# A minibinder against a helical face of an Mrr domain

How can a small protein bury hydrophobic side chains that lie among charged ones? The site studied here posed that problem: valine, isoleucine, leucine and phenylalanine shared a largely helical surface with lysine and acidic residues. The target was a type IV restriction endonuclease Mrr domain-containing protein from Alteromonadaceae, possibly just one domain of it.

Target sequence: MAALKNEGIEIAEAEIGIKFEEVTKVIFEQLGLAVDEDLGKLINTARDQADILISVSEDDVIIGEAKTCKNGDFAKYSSTSRQVKAYVNRCENAGKRVAQVLIVAPSFSDDFVESAEMDTEVNISLLEAAGLKLILDAFNSRIHPKFSAKLFTKGGLLKAGLIAKNI

Starting minibinder, 63 residues: MEEVKRAISEFAALPFRDPGSFDLFQIVLRFIRREAKREGDRSVPLSLLSELFDIVAEFARRQ

The predicted pose of the binder on its target:
Amino acid sequence: MAALKNEGIEIAEAEIGIKFEEVTKVIFEQLGLAVDEDLGKLINTARDQADILISVSEDDVIIGEAKTCKNGDFAKYSSTSRQVKAYVNRCENAGKRVAQVLIVAPSFSDDFVESAEMDTEVNISLLEAAGLKLILDAFNSRIHPKFSAKLFTKGGLLKAGLIAKNI
Amino acid sequence: MEEVKRAISEFAALPFRDPGSFDLFQIVLRFIRREAKREGDRSVPLSLLSELFDIVAEFARRQ
């Protein structure tokens, strides 16, 4: 019985991650970002949960990742770094240039933020869930919002308030 | 839209680990996405999307 309860808890935790990714993807679509479902099918494996591919131009993409974790701040930099570098390689093999990796999570640990800022192999922008909500709400308040994917390419922990102010 | 607002309220009230909440989430999200694609003012469906995201992000923090 304990094993069945633990499996039920693990299923519920995985479902939270899927919900977070799905809502994040829909938000990106509503902000006017070109989510490329066909490229996603091409490069994803059966074990991938969180690839959101955004076409910036014919050849340029942003890799979006929606991450959650148990008990607070997302802190798994080493495994995340390996995963996103593998995605970058797959995109490049498909003829795309990866302009940015964007990671969205409810929150990040300070060590995760520092590691992402110091990474020299891949350009990583971080966006907290509250920041994405703020951007969406600002976008919705404007008749002609000036949103573009370039706002996600500054690197490091994005200043969502500044982004929301300028759209 | 009143049915979607009620469904969001029901989703927010479900226990954190309720197995049935994923089906309700999928119904709510699909409906919001469809309403946001319709011609005209998207203010209401985007506001509901923002609310749904807030709920999901809060669930993720609590786990």

All structures and binding outcomes described here came from computational prediction, and none was measured.

Helices 2 and 3 of the binder supplied most of the starting interface. Each design carried one or more binder substitutions and was compared with the template, meaning the best design up to that point.

## The start of helix 3 and the face of helix 2

The predicted effect of p.Ser43Arg was neutral. Binder Ser43, at the start of helix 3, hydrogen-bonded to target Asn140 through the backbone. Arginine kept that bond and added some packing on Asn140. A backbone interaction can survive a change of side chain, which probably explained the tolerance. The template stayed as it was.

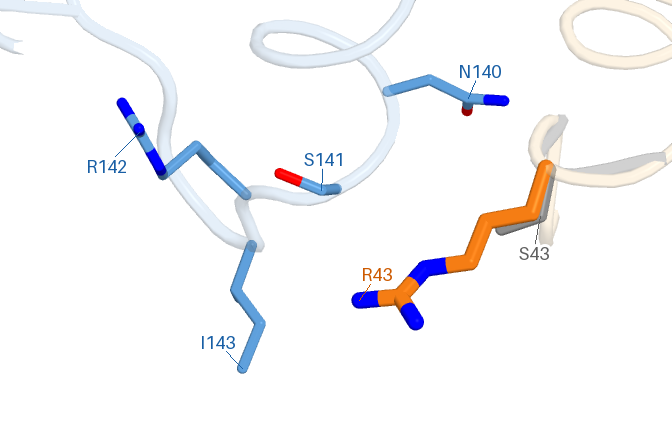
Close-up of p.Ser43Arg near target Asn140, with the old side chain in gray, the new one in orange and target residues in blue. In every panel, a dashed line is a polar contact in that particular model; the discussion ignores those that don't recur across predictions.

With p.Phe22Leu, computed binding was essentially unchanged, and the template was kept. In helix 2, the binder's phenylalanine had rested on target Glu15, Ile18 and Lys19; the smaller leucine no longer reached Ile18. Contact with target Val23 also passed from binder Leu52 to Val56. An aliphatic side chain apparently covered this patch about as well as a ring.

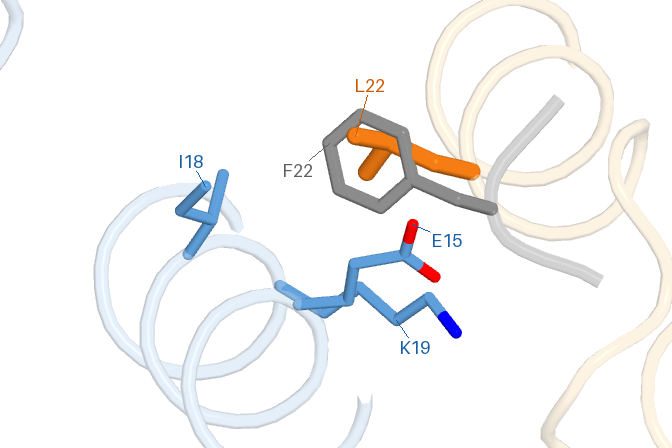
Binder p.Phe22Leu with target Glu15, Ile18 and Lys19.

## Helix 3 and its neighbors

The design p.Leu49Arg + p.Gln63Phe was predicted to bind far worse, and no reliable complex emerged. Binder Leu49 had sat among target Val26, Ile27, Gln30 and Leu136, while the terminal Gln63 had touched target Ile16 and Cys69 and hydrogen-bonded to the Cys69 backbone. Placing a charge on a hydrophobic patch and removing a polar side chain could both have been costly, but this pair could not separate the effects.

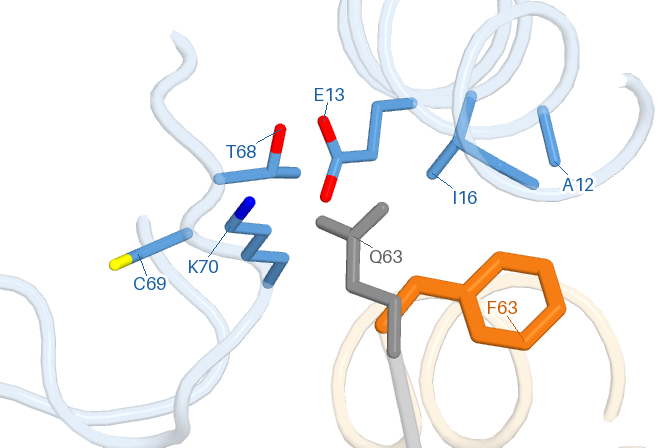
Binder p.Gln63Phe with target Ile16, Thr68, Cys69 and nearby residues.

Computed binding went down with p.Ser50Lys. The binder's serine in helix 3 had hydrogen-bonded to both target Lys133 and Asp137. Lysine lay against both and formed a salt bridge with Asp137, and further salt bridges appeared elsewhere. However, the bond from binder Ser43 to target Asn140 was lost, as was the packing of binder Leu46 on target Phe139. A small hydroxyl seemed to suit this oppositely charged pair better than a long cation.

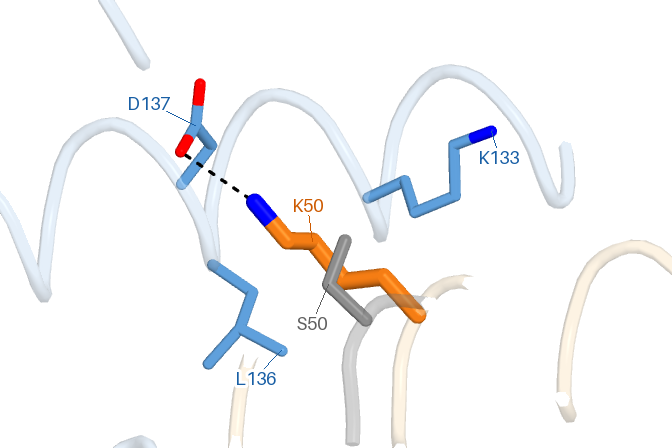
Binder p.Ser50Lys with target Lys133, Leu136 and Asp137.

Together, p.Phe25Met + p.Leu49Phe were computed to be highly unfavorable, leaving the binder without a credible placement. Binder Phe25 in helix 2 had covered target Lys19, Glu22 and Val23, and Leu49 had filled the patch around target Ile27 and Leu136. Both replacements were hydrophobic, so shape was the likelier problem, though neither could be singled out here.

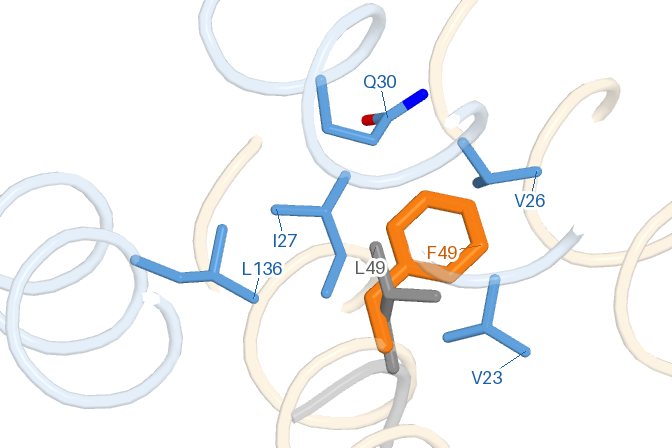
Binder p.Leu49Phe with target Val23, Val26, Ile27, Gln30 and Leu136.

## The loops and the polar residues of helix 2

The design p.Phe16Tyr + p.Arg33Lys was predicted to bind better and became the template. In the binder loop before helix 2, tyrosine lay on target Ile16 as phenylalanine had. Binder Lys33 retained arginine's packing on target Val26 but lacked its salt bridge to target Glu29. Meanwhile, binder Arg42 gained a hydrogen bond to the backbone of target Gln30. That bond may have contributed, but the gain could not be assigned to either substitution.

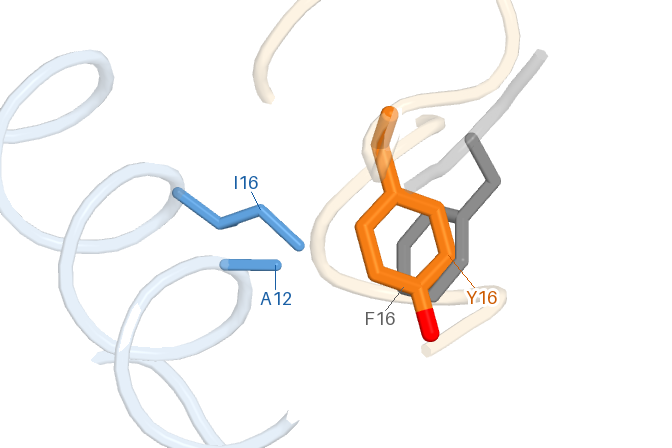
Binder p.Phe16Tyr with target Ala12 and Ile16.

On this new template, p.Gln26Asp was predicted to be deleterious. The binder's glutamine in helix 2 had hydrogen-bonded to target Glu22. Aspartate formed a salt bridge with target Lys19 but brought its negative charge close to Glu22. Binder Phe11 and Ser21 lost their contacts with Lys19, and Tyr16 left target Ile16. Repulsion and these losses plausibly outweighed the new ion pair.

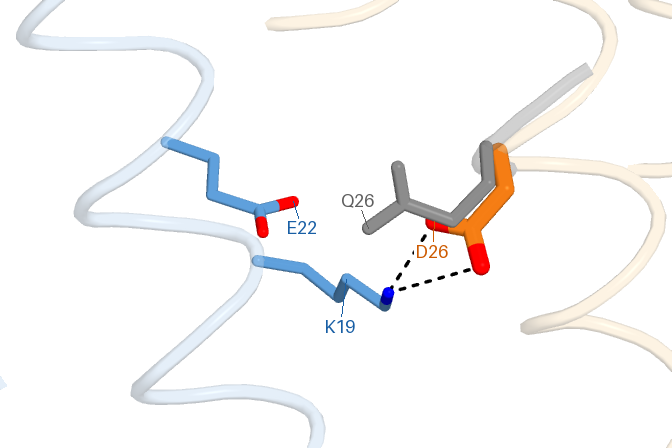
Binder p.Gln26Asp with target Lys19 and Glu22.

The predicted effect of p.Arg42Glu was strongly negative. From the loop before helix 3, binder Arg42 had hydrogen-bonded to target Gln30, including its backbone. Glutamate made no lasting contact, and the neighboring bond from binder Ser43 to target Asn140 disappeared, along with some more distant packing. A carboxylate cannot replace arginine as a hydrogen-bond donor, so the substitution probably released this end of the interface.

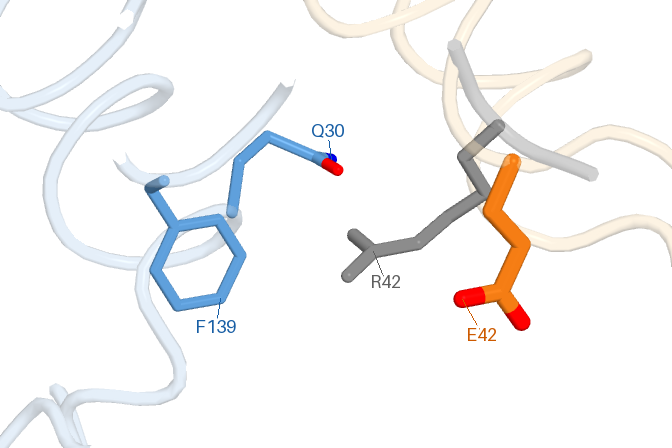
Binder p.Arg42Glu with target Gln30 and Phe139.

For p.Lys33Trp + p.Arg62Thr, computed binding fell. Binder Trp33 kept the packing on target Val26 and added a hydrogen bond to target Glu29, while binder position 62 made no persistent contact as either residue. Binder Ala36 reached target Gln30, and binder Gln63 left target Ile16. These contacts did not explain the decline or show which substitution caused it.

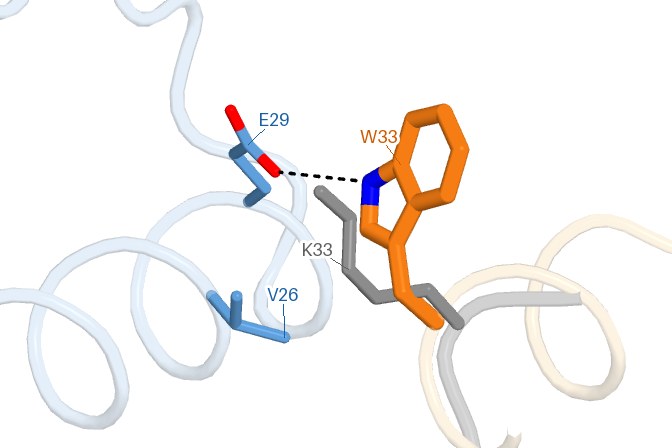
Binder p.Lys33Trp with target Val26 and Glu29.

## The middle and end of helix 3

On its own, p.Leu49Gln was predicted to bind much worse, with no dependable binding position. Glutamine is close to leucine in size, but it offered a polar amide where leucine had packed against target Val26, Ile27, Gln30 and Leu136. This design isolated binder position 49 and suggested that it needed a nonpolar side chain.

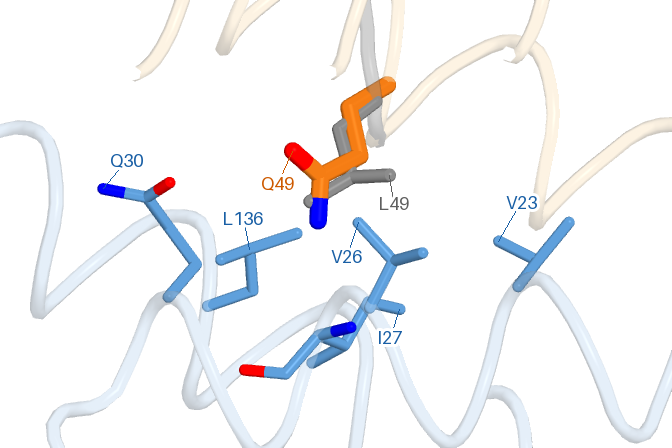
Binder p.Leu49Gln with target Val26, Ile27, Gln30 and Leu136.

Computed binding dropped steeply with p.Leu49Arg + p.Leu52Tyr, and the complex could not be placed with confidence. Besides putting a charge at binder position 49, this design enlarged binder Leu52, which had rested on target Val23. Given the glutamine result, losing Leu49 might have been enough, so the effect of tyrosine remained unknown.

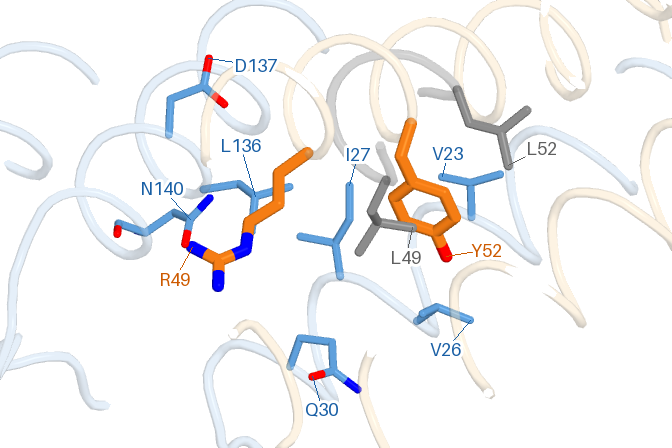
Binder p.Leu49Arg + p.Leu52Tyr laid onto the template's pose, with target Val23, Val26, Ile27 and Leu136.

The substitution p.Phe53Lys was predicted to be severely deleterious and gave no trustworthy arrangement of the two proteins. One turn beyond Leu49, binder Phe53 had nestled among target Phe20, Val23, Ile27, Ala129, Leu132 and Lys133. Lysine would have removed the broad ring and brought a positive charge to a mostly nonpolar pocket bordered by another lysine, a likely reason for the loss.

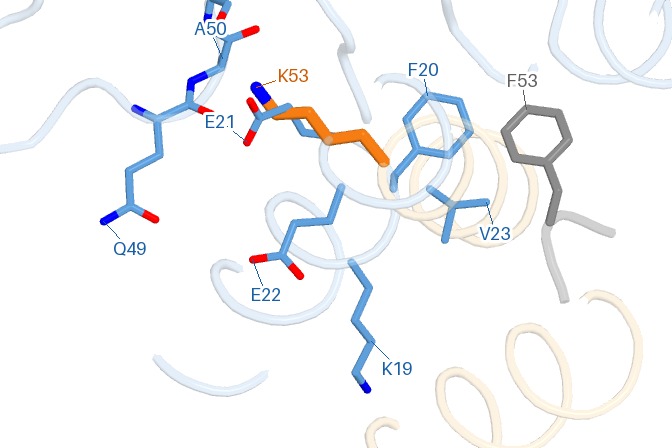
Binder p.Phe53Lys laid onto the template's pose, with target Lys19, Phe20, Val23 and nearby residues.

The pair p.Leu49Phe + p.Phe59Tyr had a large negative predicted effect, again without a convincing complex. Binder Phe59 had only grazed target Ile16, whereas Leu49 had been closely surrounded. Both designs containing Phe49 had now fared this way, suggesting that a ring fitted poorly in place of the branched leucine. Phenylalanine was never tested there alone, however.

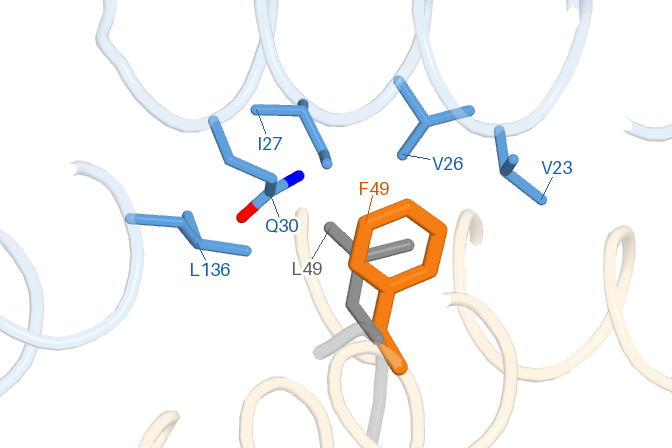
Binder p.Leu49Phe with target Val26, Ile27, Gln30 and Leu136.

## The Asn140 edge and the helix around target Lys19

Tried on the current template, p.Ser43Arg was again predicted to be neutral and was not carried forward. As before, the binder's arginine preserved the backbone hydrogen bond to target Asn140 and added packing on it. The extra contact brought no evident benefit in either background.

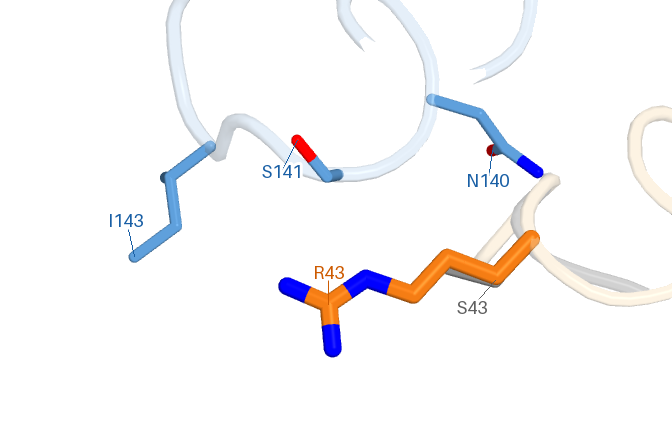
Binder p.Ser43Arg with target Asn140, Ser141 and Ile143.

Alone, p.Phe25Met was computed to be unfavorable. The binder's methionine touched target Lys19, Glu22 and Val23, just as the ring had. Some contacts formed elsewhere, but binder Gln26 lost its hydrogen bond to target Glu22, and binder Arg42 lost its bonds to target Gln30. The rigid ring may have held helix 2 in a position that supported those bonds. This milder decline also hinted that Phe49 had contributed to the earlier collapse of p.Phe25Met + p.Leu49Phe.

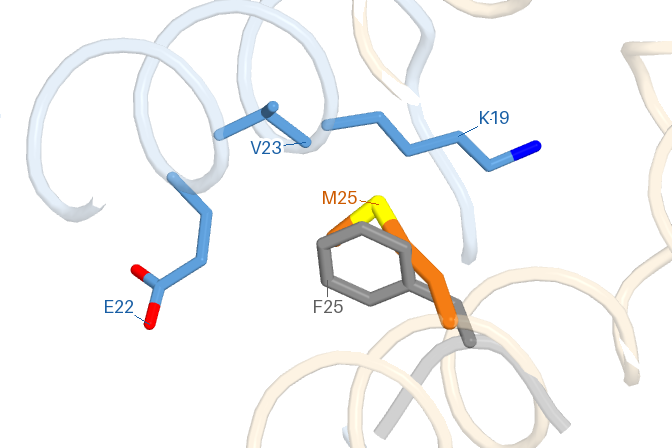
Binder p.Phe25Met with target Lys19, Glu22 and Val23.

With p.Arg17Thr, computed binding went up, and the design became the template. In the loop before helix 2, the binder's arginine had lain against target Ala12, which threonine only brushed. The contacts did not account for the gain. One possibility was that a short, neutral residue suited the loop better than a long, flexible, charged one.

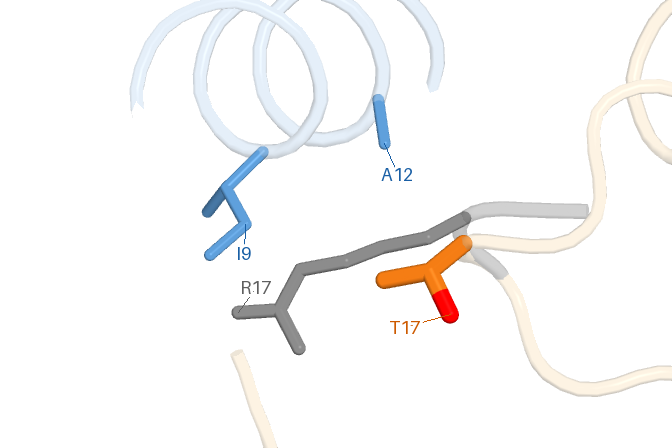
Binder p.Arg17Thr with target Ile9 and Ala12.

## What the target asks of a binder

The best design overall carried p.Phe16Tyr + p.Arg17Thr + p.Arg33Lys. It was predicted to bind far better than the starting minibinder, with a confidently modelled interface.

Final sequence: MEEVKRAISEFAALPYTDPGSFDLFQIVLRFIKREAKREGDRSVPLSLLSELFDIVAEFARRQ

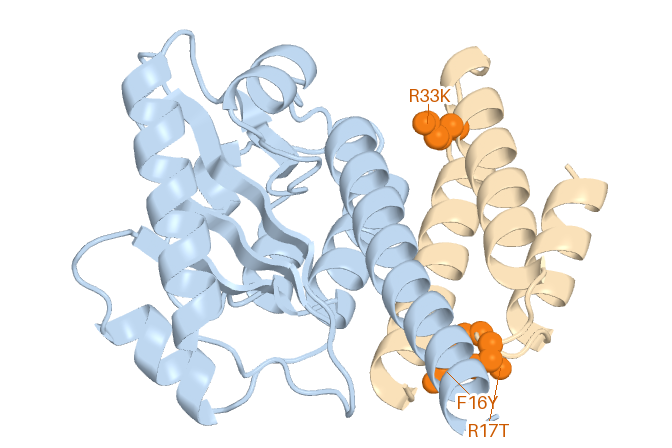
The final complex, with the target in pale blue, the binder in pale orange and side chains that differ from the start as orange spheres.

The predictions favored a hydrophobic center on binder helix 3: leucine at position 49 against target Val26, Ile27 and Leu136, and phenylalanine at 53 in the pocket around target Phe20 and Leu132. In binder helix 2, they preferred phenylalanine to methionine at 25, while position 22 accepted phenylalanine or leucine.

Around that center, they favored well-matched hydrogen-bonding side chains on the binder: Arg42 for target Gln30, neutral Gln26 for target Glu22, and small Ser50 for target Lys133 and Asp137. Binder position 43, which bonded through the backbone, accepted serine or arginine. The gains came at the periphery, from Thr17 and from Tyr16 and Lys33 as a pair.

The predictions argued against polar or charged residues at binder position 49, and probably a ring there too, as well as lysine at 50 or 53 and acidic residues at 26 or 42. They also warned against valuing a salt bridge in isolation, since designs that added one while disturbing existing hydrogen bonds were predicted to bind worse.